Researcher: The target is U1-hexatoxin-Iw1e from Illawarra wisharti: EQCGDKVCGEGTCCSEFPVVHCRELGIVDDLCMSPGETTDSGRYLFFCPCETGLRCDKNDWTCKQDSS

The starting binder is an antibody Fv: VH: QVQLVESGGGVVRPGRSLRLSCAASGFTFSDYAMNWVRQAPGKGLEWVAYISRGSARIYYRDSVKGRFTISRDDSKNTLYLQMNSLRTEDTAVYYCARKGKGLDPDGKMIRGLDVWGLGTTVTVSS VL: DIVMTQSPLSLSVTPGEPASISCRSSQSLQVGPNLNLLDWYLQKPGHSPQLLIYLASNRFSGVPDRFSGSGSGTEYTLKISRVEAEDVGVYYCMQHFDKMVTFGQGTKLEIK

Here is the predicted structure of the unmutated complex.
Amino acid sequence: EQCGDKVCGEGTCCSEFPVVHCRELGIVDDLCMSPGETTDSGRYLFFCPCETGLRCDKNDWTCKQDSS
Amino acid sequence: QVQLVESGGGVVRPGRSLRLSCAASGFTFSDYAMNWVRQAPGKGLEWVAYISRGSARIYYRDSVKGRFTISRDDSKNTLYLQMNSLRTEDTAVYYCARKGKGLDPDGKMIRGLDVWGLGTTVTVSS
Amino acid sequence: DIVMTQSPLSLSVTPGEPASISCRSSQSLQVGPNLNLLDWYLQKPGHSPQLLIYLASNRFSGVPDRFSGSGSGTEYTLKISRVEAEDVGVYYCMQHFDKMVTFGQGTKLEIK
Repeated sequence: EQCGDKVCGEGTCCSEFPVVHCRELGIVDDLCMSPGETTDSGRYLFFCPCETGLRCDKNDWTCKQDSS
Repeated sequence: QVQLVESGGGVVRPGRSLRLSCAASGFTFSDYAMNWVRQAPGKGLEWVAYISRGSARIYYRDSVKGRFTISRDDSKNTLYLQMNSLRTEDTAVYYCARKGKGLDPDGKMIRGLDVWGLGTTVTVSS
Repeated sequence: DIVMTQSPLSLSVTPGEPASISCRSSQSLQVGPNLNLLDWYLQKPGHSPQLLIYLASNRFSGVPDRFSGSGSGTEYTLKISRVEAEDVGVYYCMQHFDKMVTFGQGTKLEIK
């Protein structure tokens, strides 16, 4: 994905603040956003979604292991 | 009782190496991200390095990158800092600190450095 | 790097009187309406630091209610409603917005 003058690679997302940059996807206990909850520009405002296999818990907005 | 105890400090000449250890007890060490923070004599606090649970993410302050290596051994409940090519400006008390998580008794999310060790002193001088 | 600037760097307070310490960041630390990625720590003489306030306004467990934190965006304040002798030490603010943490330079509190 294009992100300012860079392309964000696997394991990252385009984040808008403090400047447009590629940020790592969340691992367990990281603050997160739900997938697709972007600004109008298609960028995430602060934090990325979680890595594949994790979910962003809506109670405290941290990445958790999926329940199985 | 939750506790962190650092060891491995000492007096060395520039260019030498030291390995610091931080022994954890009273909590499930493998569940927590950990940090090293240092304090030069008479100066303020300075963050040095971070390691996530499972060692999935590791970050360093720029001035130590390439010289210091943070690591953890969850089977021994121990955090490490390998310090190579030591410089006089690395002289400090080194603390390990746990990054808090979960909820406090009032249901509020905990995020700060909630447990600190006693510190171990590193002196680099010719 | 996010620069954290504290003021004052030193203050002397008469026991029982209030104290106020300011912390300013070079960029906003606010990531939600009530979510500001700033902590306050106290280092008493001869001791390691201890967490006082996390996320700008939440008192850590065991911290007396005379300590309070406030602020948002780039400006934050730690207040002590009535200073006691045990409050002597150096107070640090800390940001953890980005992967790299930074501390303010510290504010030394003394009893007058």

How does it sit?

Modeller: Every structure and binding outcome here is predicted rather than measured. H: and L: mark heavy and light chain residues, numbered sequentially along each chain; unprefixed residues are the target's.

The heavy chain meets an acidic surface. H:Arg53 and H:Lys101 form salt bridges with Asp29, H:Arg111 holds that residue's backbone, and H:Arg57 pairs with Glu24 and Glu51. The light chain covers the hydrophobic Phe17, Pro18, Leu31, Phe46 and Phe47.

Researcher: Take H:Asp31Glu/H:Arg53Gln/H:Met109Pro. H:Asp31 grazes Asp29, H:Arg53 rests on Val28 beside its salt bridge, and H:Met109 lies against Leu31 and Asp60. Is this a predicted improvement or a regression?

Modeller: Neither; it performs about on par, so the starting design remains the current lead. H:Glu31 still grazes Asp29, H:Gln53 keeps Val28 and hydrogen-bonds to Asp29, and H:Pro109 keeps only Leu31. A new salt bridge from H:Arg57 to Asp30 may help offset the losses.

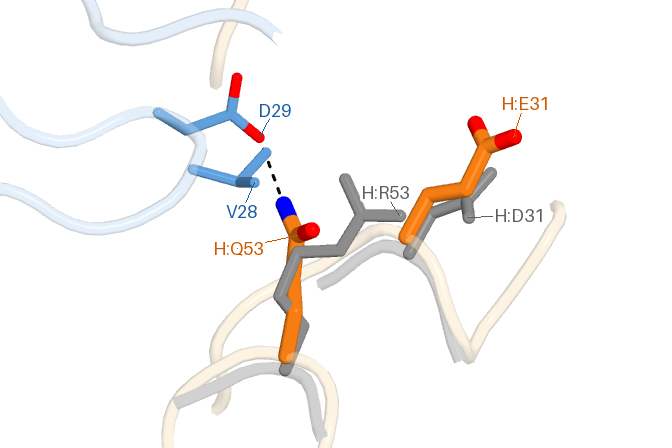
H:Arg53Gln and H:Asp31Glu beside Val28 and Asp29, with old side chains gray, new ones orange and target residues blue. Throughout, dashed lines are the polar contacts of just the one model drawn; the text follows the consensus of the predictions, so the two can differ.

Researcher: H:Arg111 hydrogen-bonds to the Asp29 backbone and leans on Leu31. Would you expect H:Arg111Tyr to loosen the hold?

Modeller: Yes, the predicted hold loosens greatly. No reliable pose emerges, so new contacts are unknown. Tyrosine probably cannot replace arginine's charge and flexible reach at this acidic loop.

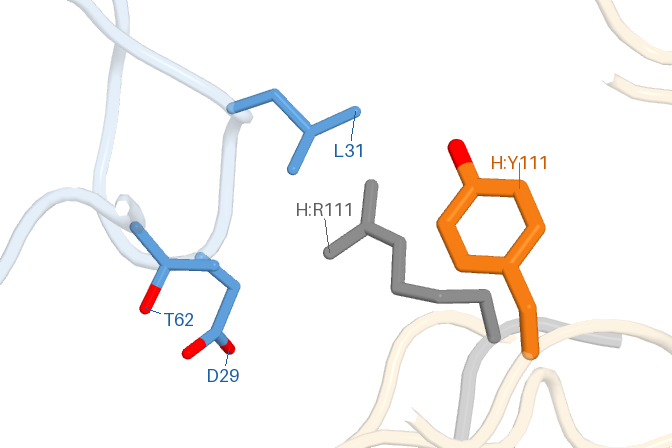
H:Arg111Tyr with Asp29, Leu31 and Thr62.

Researcher: L:Lys99 has no stable target contact. Which direction does binding move with L:Lys99His?

Modeller: Upward in the predictions, making this mutant the current lead. L:His99 hydrogen-bonds to Asp30, and neighbouring L:Asp98 gains a salt bridge with Arg23. The shorter, less flexible histidine may settle this loop against the target.

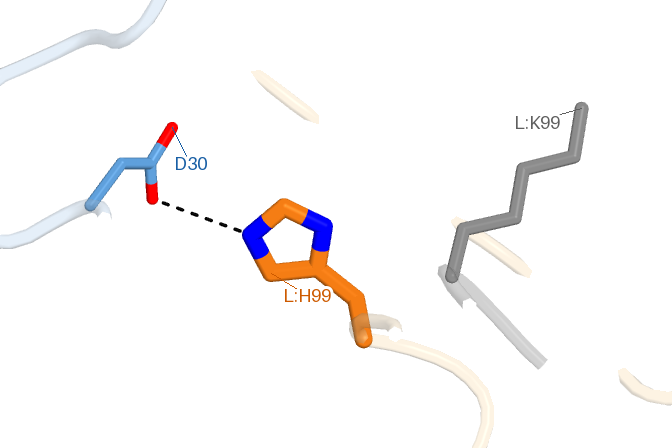
L:Lys99His beside Asp30.

Researcher: L:Phe97 nestles against Phe17 and Phe46. Is L:Phe97Tyr an improvement or a regression?

Modeller: Neither; computed binding is about level, and phenylalanine stays. Tyrosine keeps the same aromatic partners, though H:Met109 loses Asp60. The ring seems to do the work, with the hydroxyl adding little.

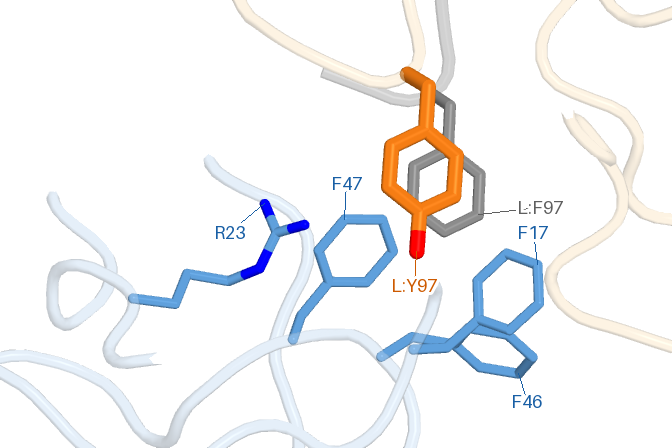
L:Phe97Tyr among Phe17, Arg23, Phe46 and Phe47.

Researcher: H:Ala56 just brushes Ile27, and L:Pro33 makes no lasting contact. Would H:Ala56Arg/L:Pro33Glu loosen the hold?

Modeller: Yes, it is predicted to loosen, so the pair is dropped. H:Arg56 lies on Ile27 and takes over the Glu51 salt bridge from H:Arg57, while H:Tyr59 loses its hydrogen bond to Glu24. L:Glu33 finds no partner. Its charge may suit this acidic target poorly, but neither substitution is isolated.

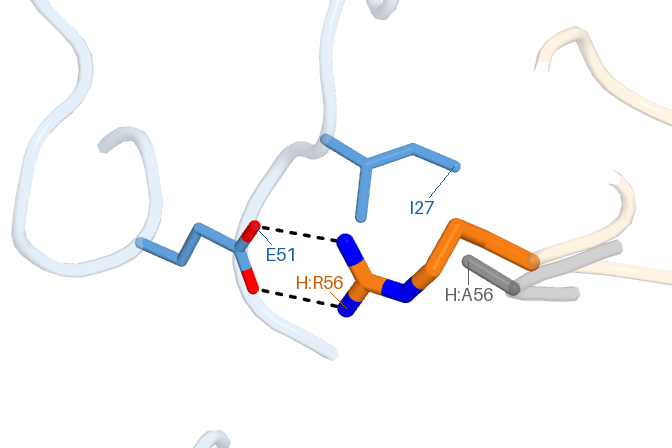
H:Ala56Arg with Ile27 and Glu51.

Researcher: L:Met100 also lacks a steady contact. Which way does binding move with L:Met100Ser?

Modeller: Downward, as modelled. Serine makes no steady contact either, the L:Asp98 bridge to Arg23 disappears, and L:Gln27 leaves Pro18. Methionine's bulk may support the loop that presents L:Asp98.

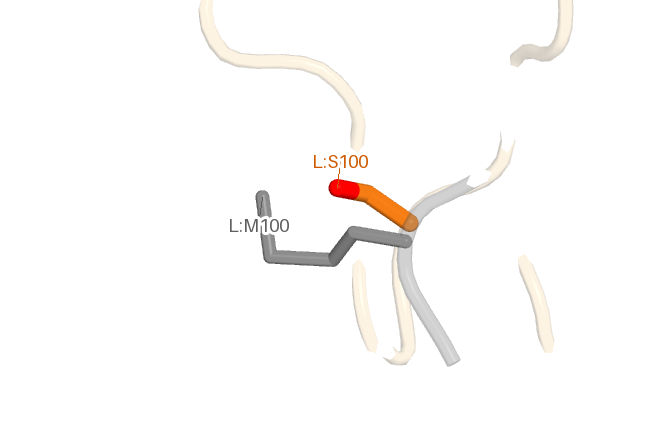
L:Met100Ser, with no target residue near enough to draw.

Researcher: In the current lead, H:Arg53 touches Val28 and Asp29, H:Met109 touches Leu31 and Asp60, and L:His99 bonds to Asp30. Is H:Arg53Gln/H:Met109Pro/L:His99Pro an improvement or a regression?

Modeller: A large predicted regression, without a trustworthy pose. The heavy chain substitutions were tolerated earlier in different company, so suspicion falls on L:Pro99, which cannot donate a hydrogen bond and constrains the backbone. The combination could also be responsible.

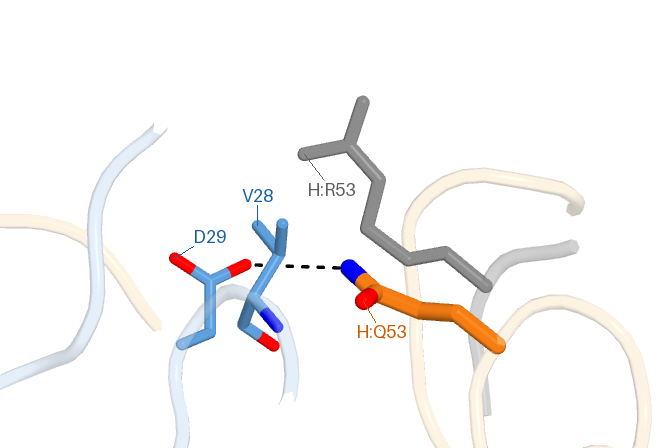
H:Arg53Gln beside Val28 and Asp29.

Researcher: Would you expect H:Ala56Arg/L:Leu35Met to loosen the hold? The alanine skims Ile27, and the leucine has no settled contact.

Modeller: No, the modelled hold tightens, and this becomes the current lead. H:Arg56 again covers Ile27 and takes Glu51 from H:Arg57, but now H:Tyr59 keeps its hydrogen bond. L:Met35 lightly touches Leu31, Asp60 and Trp61. The light chain partner appears to separate this mutant from the earlier H:Arg56 pair, though the arginine's own contribution remains unknown.

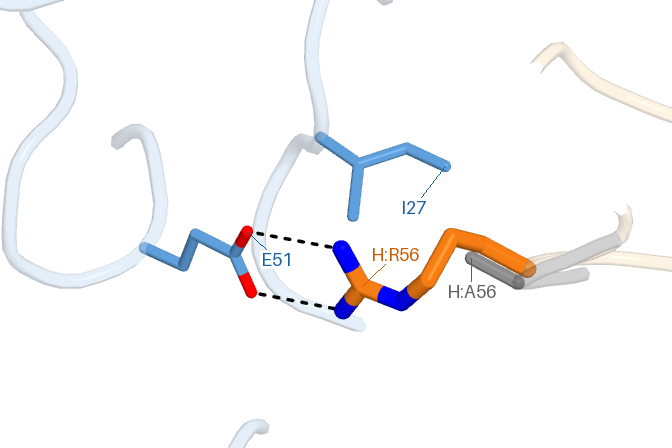
H:Ala56Arg beside Ile27 and Glu51.

Researcher: Consider H:Arg53Ile/H:Met109Pro/L:Asn36Leu. The arginine meets Val28 and Asp29, the methionine Leu31 and Asp60, and the asparagine nothing consistently. Where does binding go?

Modeller: Upward, by prediction, and all three substitutions join the current lead. H:Ile53 fits against Val28 and Asp29, H:Pro109 rests on Asp60, and L:Leu36 has no steady contact. H:Arg111 gains a salt bridge to Asp29 as H:Lys101 loses its own. Hydrophobic packing may suffice at H:53 when another residue answers that charge, but no single substitution can take the credit.

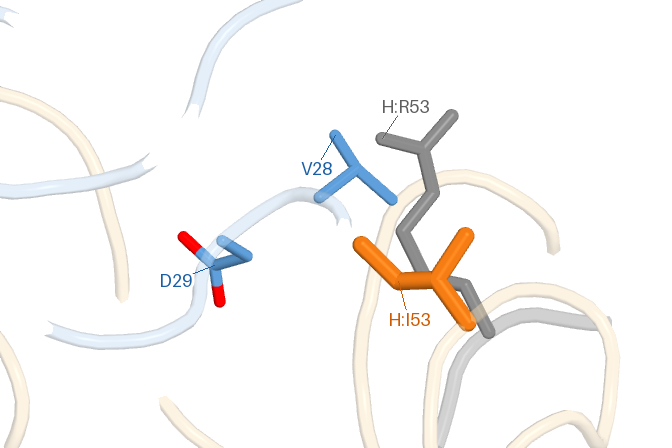
H:Arg53Ile with Val28 and Asp29.

Researcher: Is H:Ile58Met/L:His99Val/L:Val101Pro an improvement or a regression? Of the old residues, only the histidine holds the target, through Asp30.

Modeller: A regression in computed binding. None of the new residues engages the target steadily, and the contacts of H:Tyr59 with Glu24 and H:Arg111 with Leu31 lapse. Valine's inability to hydrogen-bond to Asp30 is a plausible cause, though its companions may contribute.

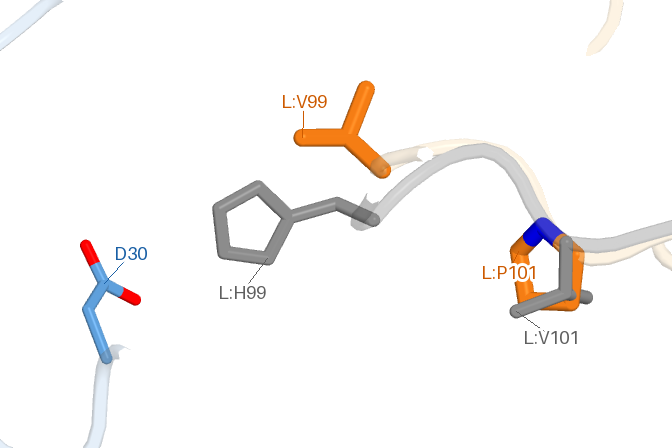
L:His99Val and L:Val101Pro with Asp30.

Researcher: H:Ile53 sits against Val28 and Asp29. Would H:Ile53Val loosen the hold?

Modeller: Yes, a looser hold is predicted. Valine loses Val28 and scarcely reaches Asp29, whose salt bridge returns from H:Arg111 to H:Lys101. Arginine, glutamine and isoleucine all reach Val28, so valine is probably too short.

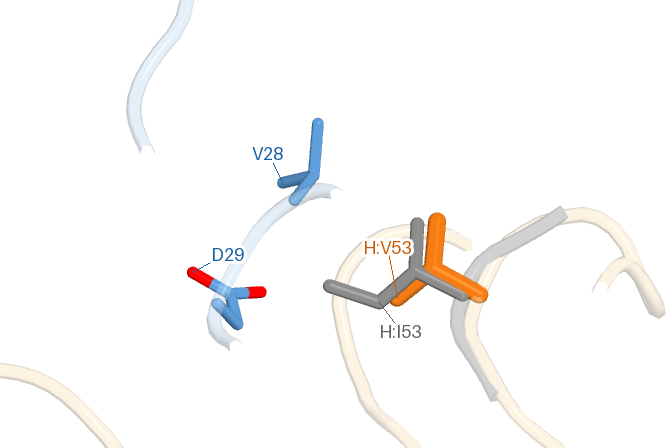
H:Ile53Val beside Val28 and Asp29.

Researcher: H:Gly100 has no regular target partner. Which direction does binding take with H:Gly100Ala?

Modeller: Downward, according to the predictions. Alanine has no partner either, but contacts nearby rearrange. H:Lys99 engages Asp29, while H:Arg111 loses its backbone hydrogen bond there and H:Ile53 slips off Val28. Glycine may allow a loop shape that even a methyl group disturbs.

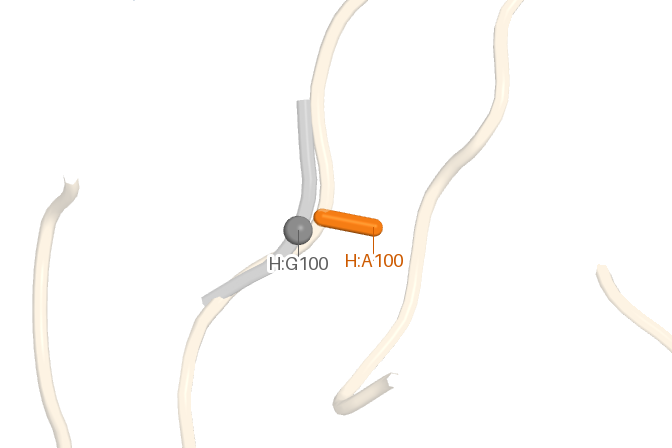
H:Gly100Ala, with no target residue close enough to show.

Researcher: H:Ile58Met/L:His99Pro replaces an isoleucine without steady contacts and the histidine bonded to Asp30. Improvement or regression?

Modeller: A predicted regression. H:Met58 stays unengaged, and L:Pro99 merely grazes Arg23. Every mutant that removes L:His99 fares worse, which supports a role for the Asp30 bond, although each carries other substitutions too.

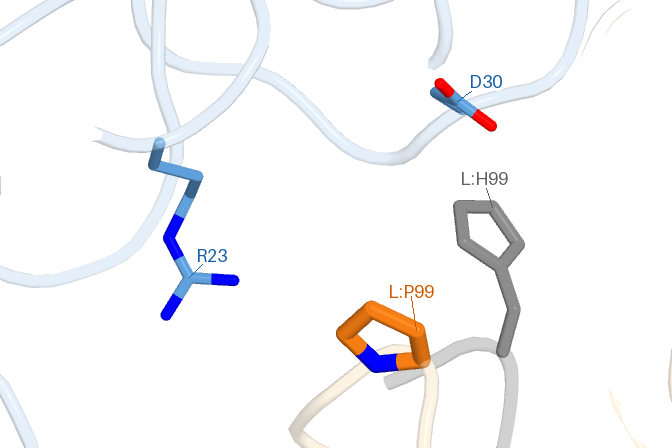
L:His99Pro with Arg23 and Asp30.

Researcher: L:Asp98 forms a salt bridge with Arg23. Would you expect L:Asp98Gln to weaken the grip?

Modeller: Yes, the modelled grip weakens. Glutamine makes no lasting contact, and L:Gln27 loses Phe17, although L:Met35 settles onto Leu31. The likely cost is the negative charge, which suits this basic spot on a largely acidic surface.

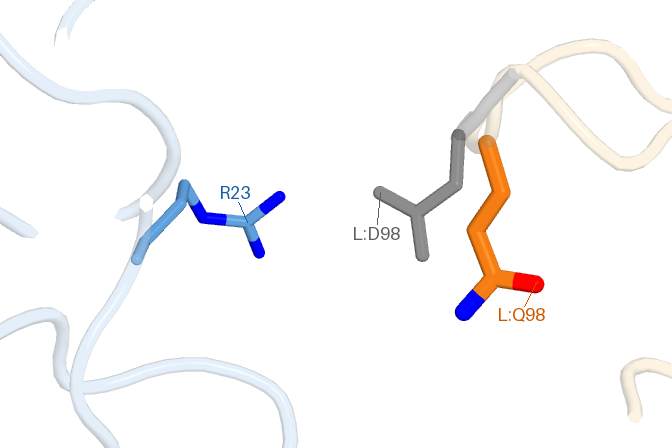
L:Asp98Gln beside Arg23.

Researcher: H:Tyr50 brushes Asp30, and in the current lead L:Met35 lies on Trp61. Which way does binding move with H:Tyr50Asn/L:Met35Asn?

Modeller: Steeply downward, as computed. H:Asn50 has no stable contact, while L:Asn35 still meets Trp61. H:Ile53 and H:Lys101 stop packing against Asp29, and H:Tyr59 loses Glu24. The tyrosine ring may brace the heavy chain's binding surface, and polar asparagine may suit Trp61 less well, but these effects cannot be separated.

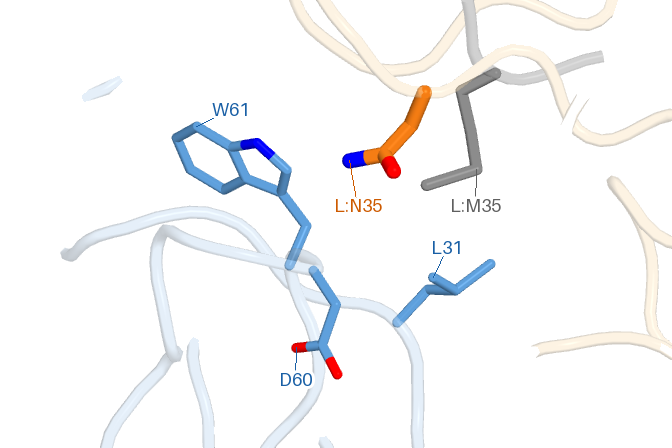
L:Met35Asn with Leu31, Asp60 and Trp61.

Researcher: Which design is best overall?

Modeller: The one carrying H:Arg53Ile/H:Ala56Arg/H:Met109Pro and L:Leu35Met/L:Asn36Leu/L:Lys99His. It is predicted to bind far better than the start, with moderate confidence in its interface.

Its sequence is: VH: QVQLVESGGGVVRPGRSLRLSCAASGFTFSDYAMNWVRQAPGKGLEWVAYISIGSRRIYYRDSVKGRFTISRDDSKNTLYLQMNSLRTEDTAVYYCARKGKGLDPDGKPIRGLDVWGLGTTVTVSS VL: DIVMTQSPLSLSVTPGEPASISCRSSQSLQVGPNMLLLDWYLQKPGHSPQLLIYLASNRFSGVPDRFSGSGSGTEYTLKISRVEAEDVGVYYCMQHFDHMVTFGQGTKLEIK

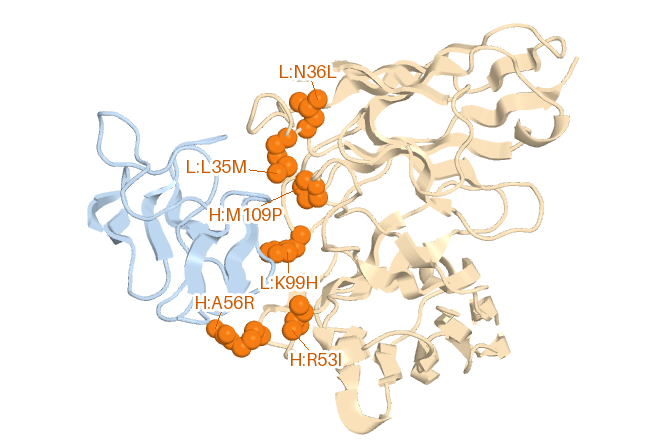
The whole final complex, with the target pale blue, the binder pale orange and side chains that differ from the start as orange spheres.

Researcher: So what does this target want from a binder?

Modeller: The predictions favor arginines facing its acidic residues: H:Arg111 at Asp29, H:Arg57 at Glu24 and Asp30, and, less certainly, H:Arg56 at Glu51. They also favor hydrogen bonds from L:His99 to Asp30 and H:Tyr59 to Glu24, and an acidic side chain at L:98 opposite Arg23.

For packing, they favor a side chain at H:53 long enough to reach Val28, such as isoleucine, and an aromatic ring at L:97 against the target's phenylalanines. L:Val31, L:Met35 and L:Leu37 complete that hydrophobic cover.

They argue against tyrosine at H:111, valine at H:53, and giving up L:Asp98 or L:His99. Apparent bystanders need care too: enlarging H:Gly100, shrinking L:Met100 to serine, or replacing H:Tyr50 and L:Met35 together with asparagine each lowers predicted binding, probably in part by shifting the residues that hold the target.